# Nanobody substitutions against a thioesterase domain-containing protein

A lone tyrosine stood out at the binding site on this thioesterase domain-containing protein, the only aromatic residue on a surface rich in alanine and proline. The binder was a 112-residue nanobody. Every structure and binding effect described here was predicted by computation, not measured.

Target sequence: MSPSETAPPDPAALLAAMPFAARLGVELHEAAPDRTVGSLPWSPEACTAGGVLHGGALMALADSVGAVCAYLNLPQGARTSTVESKTNFLRPVTSGRVHATARPLHVGGTLVVVQTDLRDDKDRLVGQTTQTQIVLAARSGAAG

Starting nanobody: EVQLVESGGGLVQAGGSLRLSCVASGISVEDLIVAWYRQPPGNERDWVATIGVGYTKYADSVKGRFTVSRDNAKNTLYLQMNSLEPEDTATYYCWDFWDKIWGQGTLVTVSS

Computed backbone of the complex, before any changes:
């Protein structure tokens, strides 16, 4: 029996594949098909005019963590793109970090739907994202 | 069927340099996201560096010493390793992010 050659890479490698998330300061802490966890610090550069963490930054955190969750649920060789993402913003974030936990709601041959809860350092729900990822077959035989 | 084949490993003295190659077949390297990993003897694989489209990232332990690059004409990814230390001794692998395919590895031994 061969050793598993498909074990997920460590979170640092997954983050390295997402340059925008890395640039924003997203960190990944867990990466498993049933649970992916990341976080994003509050920073003045990521705020609205009033010192509240920008909704777009929360969306980018959720999109990144949710996409990793979907990626880990893909069949061998498949790829994914986001079709739809919706975030409800429930509480402002004015300091500390936002913690994202993504879990699959549906894993099918065509679609993966992921829900990501966003929580502050006091474990209060500050937002929630649901995103639909299309499953795309790999292109075989293509070479540069 | 996509394959990645690493080469260029060998024995080198501390302070030396090596360039590893990762040759792809069955897929173009032009738009690949490829990570380099290393597995020290008796240990788990550790992430080393990633090259994607228009960006690179490095583990802290190799920043400033290692450089990744892409040669589309040769369908090859490179890992240039400079200022090698004995702690860099490992089998080095390239890994295709989307297809989740590992190469077979190439051994690098850094002697003091």
């Amino acid at each position: 029996m061969s050793p598993s050659e498909t074990a997920p890479p460590d979170p640092a490698a997954l983050l390295a594949a997402m340059p925008f998330a890395a640039r924003l300061g997203v960190e990944l802490h867990e990466a498993a098909p049933d649970r992916t966890v990341g976080s994003l610090p509050w920073s003045p550069e990521a705020c609205t005019a009033g010192g509240v963490l920008h909704g777009g930054a929360l969306m980018a955190l959720a999109d990144s963590v949710g996409a990793v969750c979907a990626y880990l649920n893909l069949p061998q060789g498949a790829r994914t793109s986001t079709v739809e993402s919706k975030t409800n913003f429930l509480r402002p974030v004015t300091s500390g970090r936002v913690h994202a936990t993504a879990r699959p709601l549906h894993v099918g041959g065509t679609l993966v739907v992921v829900q990501t809860d966003l929580r502050d350092d006091k474990d209060r729900l500050v937002g929630q994202t649901t995103q639909t990822q299309i499953v795309l077959a790999a292109r075989s035989g293509a070479a540069g | 069927e996509v394959q990645l084949v690493e080469s260029g490993g060998g024995l080198v003295q501390a302070g030396g340099s090596l360039r590893l190659s990762c040759v792809a077949s069955g897929i173009s390297v032009e738009d690949l996201i490829v990570a380099w990993y290393r597995q020290p003897p008796g240990n788990e694989r550790d992430w080393v560096a990633t090259i994607g489209v228009g960006y690179t990232k490095y583990a802290d332990s190799v920043k400033g010493r290692f450089t990744v690059s892409r040669d589309n004409a040769k369908n090859t990814l490179y890992l240039q390793m400079n200022s090698l230390e004995p702690e860099d001794t490992a089998t080095y692998y390239c890994w295709d992010f989307w297809d989740k395919i590992w190469g077979q590895g190439t051994l690098v031994t850094v002697s003091s």

Numbering runs sequentially along each chain, not by an antibody scheme, and residues belong to the nanobody unless marked as the target's. At the start, CDR3 gathered around that tyrosine, target Y71, while CDR2 and the framework residues Y37 and W47 covered the helix bearing target A12, A13, A16 and A17. Each candidate was made from, and compared with, the working design, meaning the best one so far.

## G26D/S28F

In CDR1, G26 made a backbone hydrogen bond with target G141, and S28 grazed target A142 and A143. With aspartate and phenylalanine there, the modelled interaction was essentially unchanged, and the starting design stayed. D26 kept no steady contact and F28 only brushed target R139, suggesting that the bond to the target's tail was worth little.

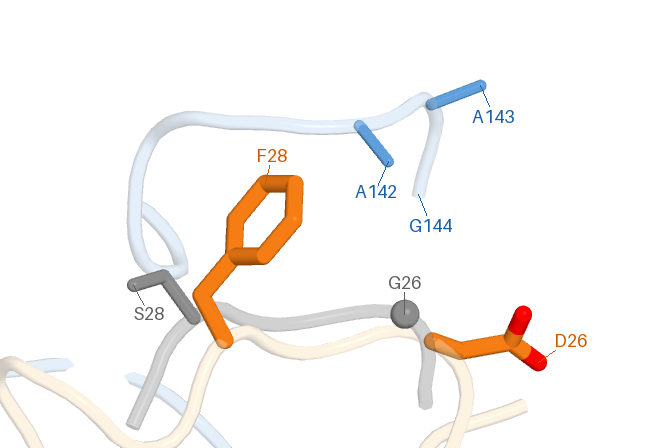
G26D/S28F near target A142, A143 and G144, with old side chains in gray, new ones in orange and target residues in blue. The close-ups each come from a single predicted structure, whose polar contacts are dashed; a bond that most other predictions lack is treated as absent in the text.

## I27V/F97L

I27 lightly touched the target's tail, while F97 in CDR3 packed against target A17 and Y71 and hydrogen-bonded to the latter through its backbone. Shrinking both was computed to be about neutral and was not carried forward. L97 held target Y71 but lost A17, and V27 remained peripheral. New hydrogen bonds from W98 and K100 to the backbone of target G77 and L74 may have compensated.

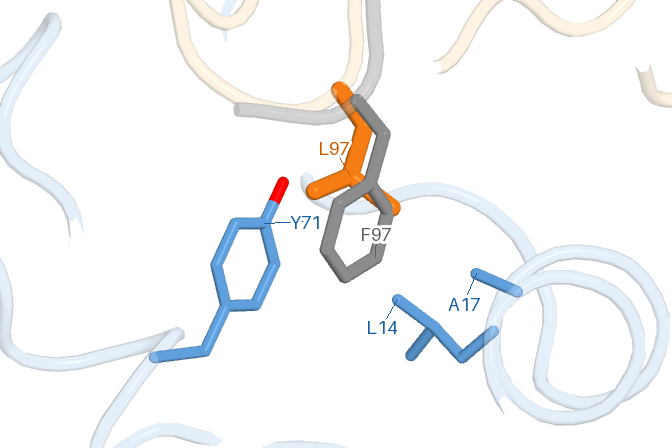
F97L beside target L14, A17 and Y71.

## S28M/F97W

Here methionine replaced the loosely touching S28, and tryptophan replaced F97 against target A17 and Y71. The modelled interaction got weaker, so the pair was dropped. M28 only skimmed target G141. W97 kept the old contacts and added target L14, but T50 lost target A16, so the larger ring may have disturbed the fit along the helix.

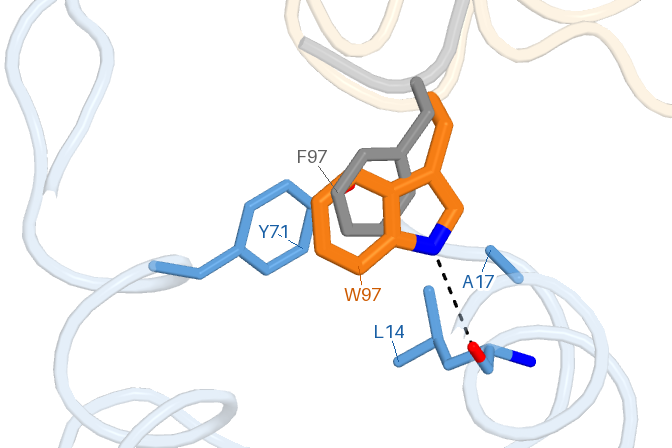
F97W with target L14, A17 and Y71.

## T50D/W95Y/I101E

T50 in CDR2 rested on target A16, W95 in CDR3 lay on target P9, and I101 grazed target Q76. Their joint replacement was computed to be highly unfavorable and was set aside. No reliable binding pose emerged. Burying aspartate against alanine methyl groups would cost it its water without supplying a partner, a plausible cause that could not be separated from the other substitutions.

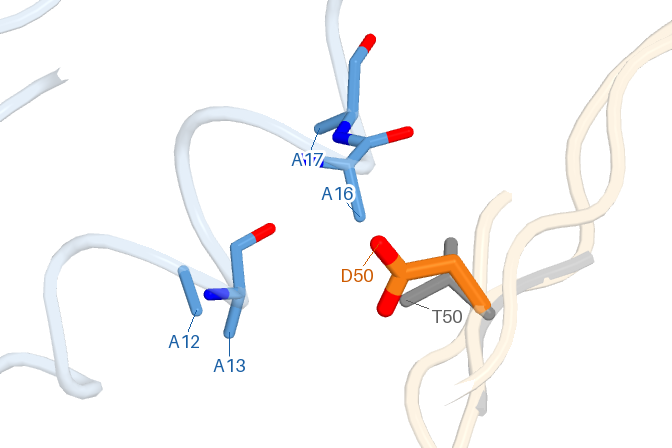
T50D laid onto the earlier design's pose, near target A12, A13, A16 and A17.

## T50V/W98Y

Valine replaced T50 on target A16, and tyrosine replaced W98, which lay against target Y71, R79 and T80. The modelled interaction grew stronger, and this became the working design.

V50 reached both target A16 and A17, although I33 lost the latter. Y98 stayed on target R79 and formed a backbone hydrogen bond with target G77. Elsewhere, Y37 bonded to target D10, K100 bonded to the backbone of target L74, and F97 gained target A13. Exchanging threonine's hydroxyl for a methyl probably suited the nonpolar helix face, though either substitution could have contributed.

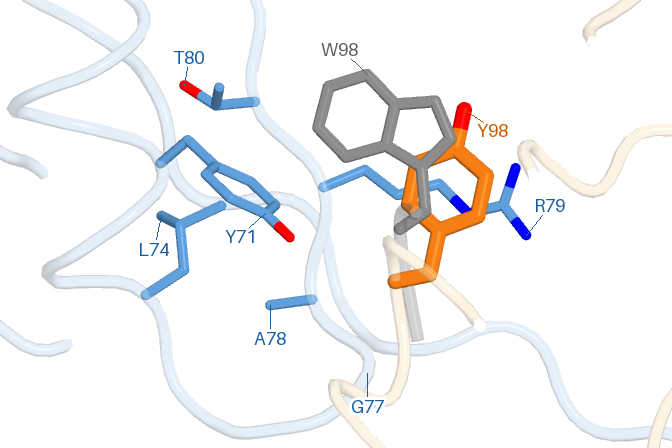
W98Y among target Y71, L74, G77, A78, R79 and T80.

## S28T/V50T/T56S

This candidate returned V50, on target A16 and A17, to threonine and altered S28 and T56, neither of which had a steady contact. It was computed to be unfavorable and was not kept. T50 lost target A17 and F97 lost target A13, while I33 regained target A17. Since T28 and S56 also made no steady contact, the result pointed toward a preference for valine at 50.

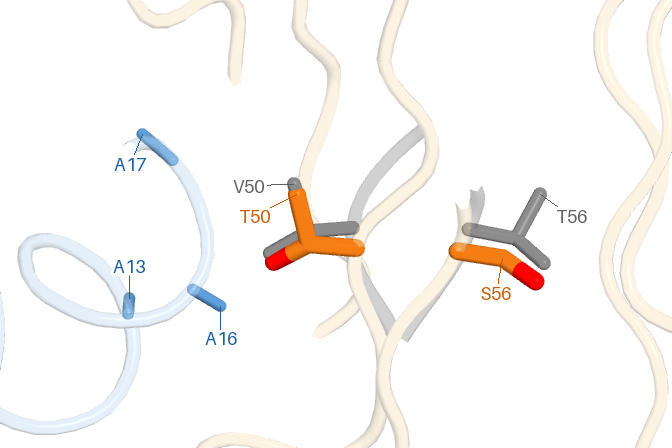
V50T/T56S near target A13, A16 and A17.

## I27Y/F97Y

I27 had no stable partner, whereas F97 now packed against target A13, L14 and A17. Tyrosine at both positions left the modelled interaction much weaker, and the working design stood. The complex could not be placed with confidence. A hydroxyl at 97 may have been stranded among nonpolar side chains, although Y27 could also have distorted CDR1.

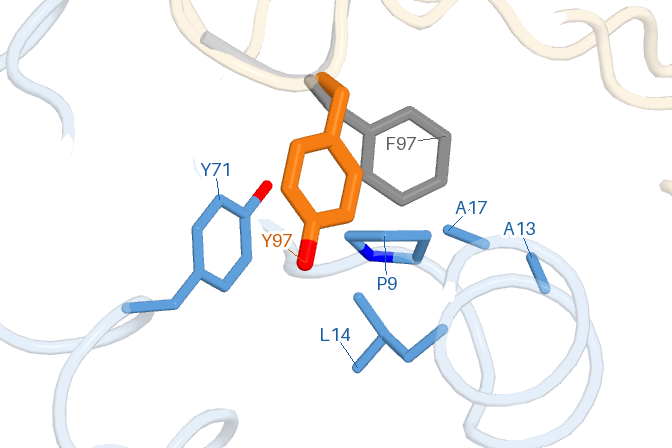
F97Y with target P9, A13, L14, A17 and Y71.

## D31G/Y98F

D31 in CDR1 formed salt bridges with target R79 and R139, and Y98 contacted target G77 and R79. Changing them to glycine and phenylalanine weakened the modelled interaction, so neither was retained. F98 reproduced the tyrosine's contacts, while G31 scarcely reached target R79. Losing the acid beside the arginines seemed the likelier explanation.

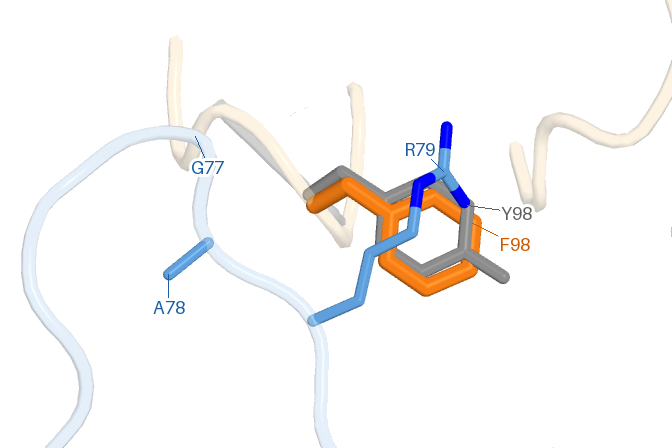
Y98F beside target G77, A78 and R79.

## I27E/Y98K

Glutamate took the place of the noncontacting I27, and lysine that of Y98 on target G77 and R79. The pair was computed to be strongly unfavorable and was discarded. With no dependable pose, the cause remained uncertain. Lysine might have been repelled by target R79, or a charge at 27 might have unsettled CDR1.

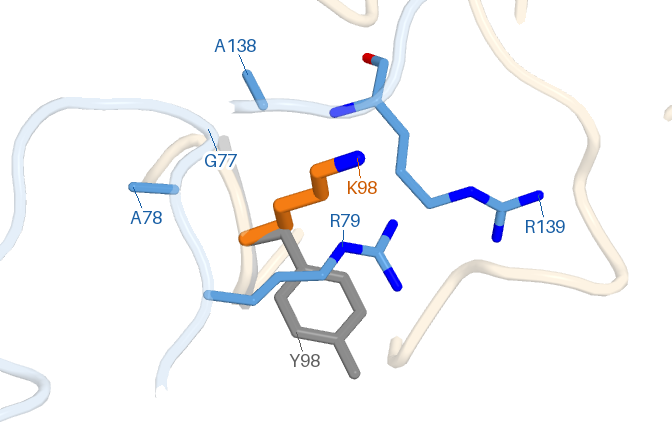
Y98K laid onto the earlier design's pose, near target G77, A78, R79, A138 and R139.

## Y55R/W95S/F97L

Y55 in CDR2 packed on target A17 and P19 and hydrogen-bonded to the backbone of the former. W95 covered target P9, and F97 lay along the helix. After all three were replaced, the modelled interaction became far weaker, and the candidate was dropped. No credible pose was found. Because L97 had been tolerated earlier, suspicion fell on the charged R55 and the small, polar S95.

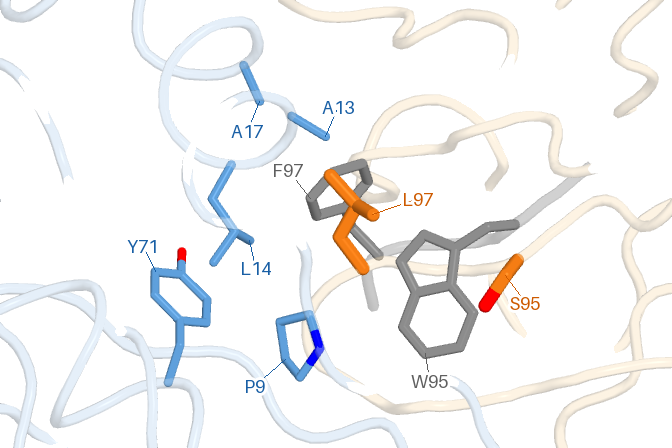
F97L/W95S with target P9, A13, L14, A17 and Y71.

## F97H/K100N

Histidine replaced F97 against target A13, L14 and A17. Asparagine replaced K100, which packed on target Y71 and bonded to the backbone of target Y71 and L74. This combination was computed to be very unfavorable and went no further. Its placement was unreliable, but a polar ring would probably suit the helix poorly, and asparagine lacked lysine's reach.

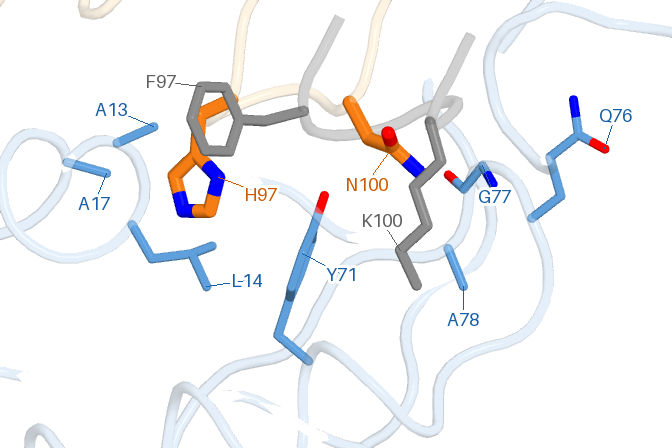
F97H/K100N among target A13, L14, A17, Y71, Q76, G77 and A78.

## V50F/Y55W/Y98E

V50 and Y55, which together covered target A16, A17 and P19, were enlarged, and Y98 on target R79 became glutamate. A much weaker modelled interaction left the working design in place. No trustworthy pose resulted. The larger rings may have crowded the helix, and any attraction between E98 and target R79 did not rescue the combination.

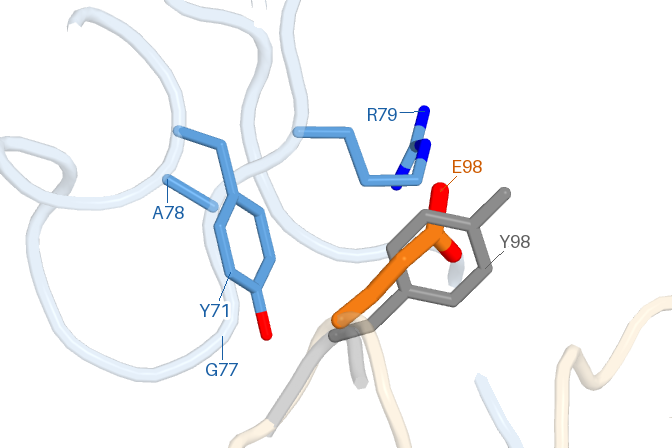
Y98E near target Y71, G77, A78 and R79.

## V29I/V50T/K57F

V29 had no steady contact, V50 packed on target A16 and A17, and K57 in CDR2 leaned on target A16. The three substitutions were computed to be heavily unfavorable and were not adopted. F57 extended to target P19 and A22, I29 gained no partner, and T50 again lost target A17 as F97 lost target A13. Threonine probably contributed, but the contacts did not explain the size of the loss.

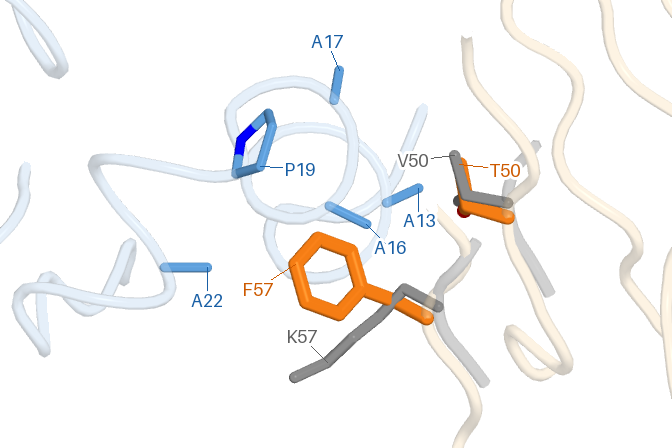
K57F/V50T with target A13, A16, A17, P19 and A22.

## S28Y/K57M/D99N

S28 had no lasting partner, K57 touched target A16, and D99 in CDR3 hydrogen-bonded through its backbone to target Q76. With tyrosine, methionine and asparagine, the modelled interaction got stronger, and all three entered the working design.

Y28 packed on target A142 and A143, M57 and N99 preserved the old contacts, and F97 gained target P9. An uncharged side chain plausibly suited target A16 better than lysine, and the new tail contact may have helped, but no substitution was tested alone.

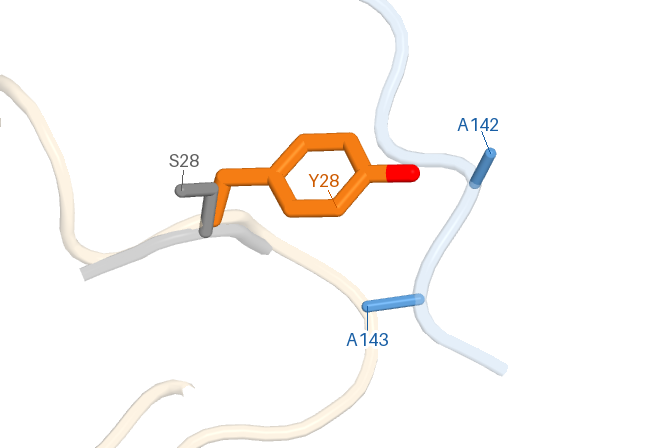
S28Y beside target A142 and A143.

## V50I/Y98I/K100R

These substitutions altered V50 on target A16 and A17, Y98 on target G77 and R79, and K100 on target Y71 and L74. The modelled interaction hardly moved, so the working design was kept. All three new residues preserved the old contacts, with I98 also packing on target G77 and R100 on target L72, while D31 lost its salt bridge to target R79. Gains and losses may have cancelled, and position 98 apparently did not require a ring.

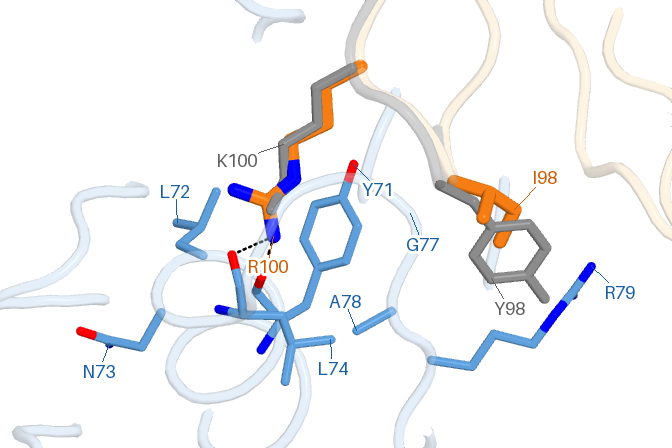
K100R/Y98I among target Y71, L72, N73, L74, G77, A78 and R79.

## E30P/W95I

Proline replaced E30, which had no steady contact, and isoleucine replaced W95 on target P9. The pair was computed to be favorable and became the working design.

I95 still packed on target P9, and P30 remained without a partner. Y37 gained a bond to the backbone of target D10, R45 formed a salt bridge with target E5, and Y28 packed on target R139. K100 lost its bonds to target Y71 and L74, and W102 left target P3. The smaller I95 may have let the target's N-terminal segment settle differently, while proline may have stiffened CDR1.

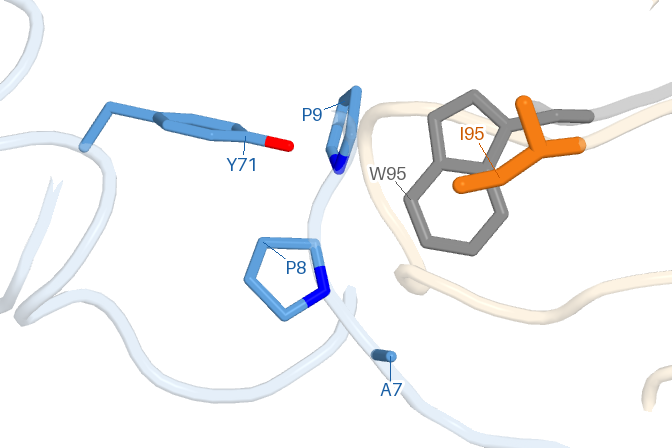
W95I near target A7, P8, P9 and Y71.

## Y28T/Y55F

Y28, lying on target R139, became threonine. Y55, packed on target A17 and P19 and bonded to that alanine's backbone, became phenylalanine. The modelled interaction got far weaker, and neither substitution was kept. No convincing pose remained. An earlier candidate with T28 had held a pose, so the missing hydroxyl at 55 was the stronger suspect, though losing Y28 could also have mattered.

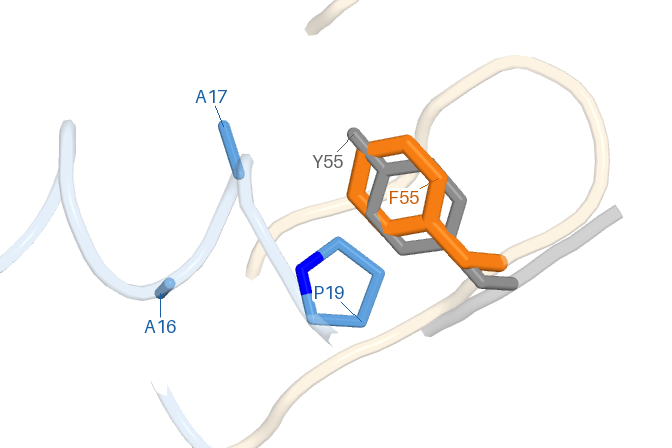
Y55F laid onto the earlier design's pose, beside target A16, A17 and P19.

## The resulting design

The best design carried S28Y/E30P/T50V/K57M/W95I/W98Y/D99N. Its modelled interaction was far stronger than the starting design's, and its interface was predicted with confidence.

Final nanobody: EVQLVESGGGLVQAGGSLRLSCVASGIYVPDLIVAWYRQPPGNERDWVAVIGVGYTMYADSVKGRFTVSRDNAKNTLYLQMNSLEPEDTATYYCIDFYNKIWGQGTLVTVSS

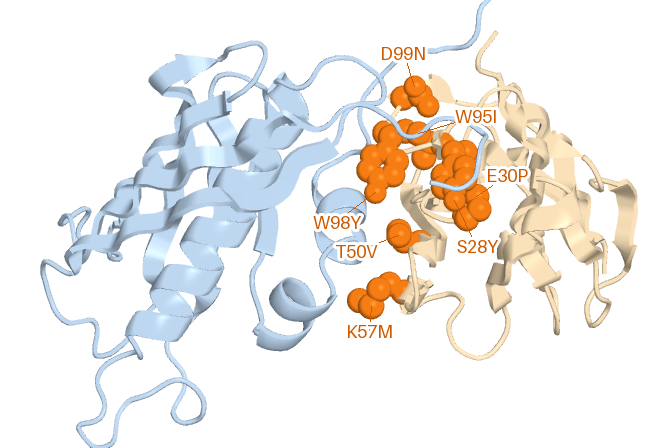
The whole final complex, with the target in pale blue, the nanobody in pale orange and side chains that differ from the start as orange spheres.

## What the predictions favored

Most of all, the predictions favored a closely fitted nonpolar cover for the target's alanine-rich helix and nearby P9, supplied by W47, V50, M57, I95 and F97. Valine or isoleucine suited 50, and phenylalanine suited 97, where leucine was tolerated once. Tyrosine was preferred at 55, probably because it could both pack on target P19 and bond to the backbone of target A17.

Polar contacts bordered this patch. The backbones of residues 97, 98 and 99 bonded to target Y71, G77 and Q76, and a long side chain at 100 lay against target Y71. Position 98 accepted tyrosine or isoleucine against target R79, with D31 providing a nearby opposite charge. Y37, R45, K100 and W102 held the target's N-terminal segment, where D46 sat close to the like-charged target D10, a possible repulsion left untested.

The predictions argued against polar or bulky residues at 50, polar or larger rings at 97, charge at 98 and replacement of Y55. Every candidate combined substitutions, so these preferences remained inferences, and extra contacts alone did not reliably strengthen the modelled interaction.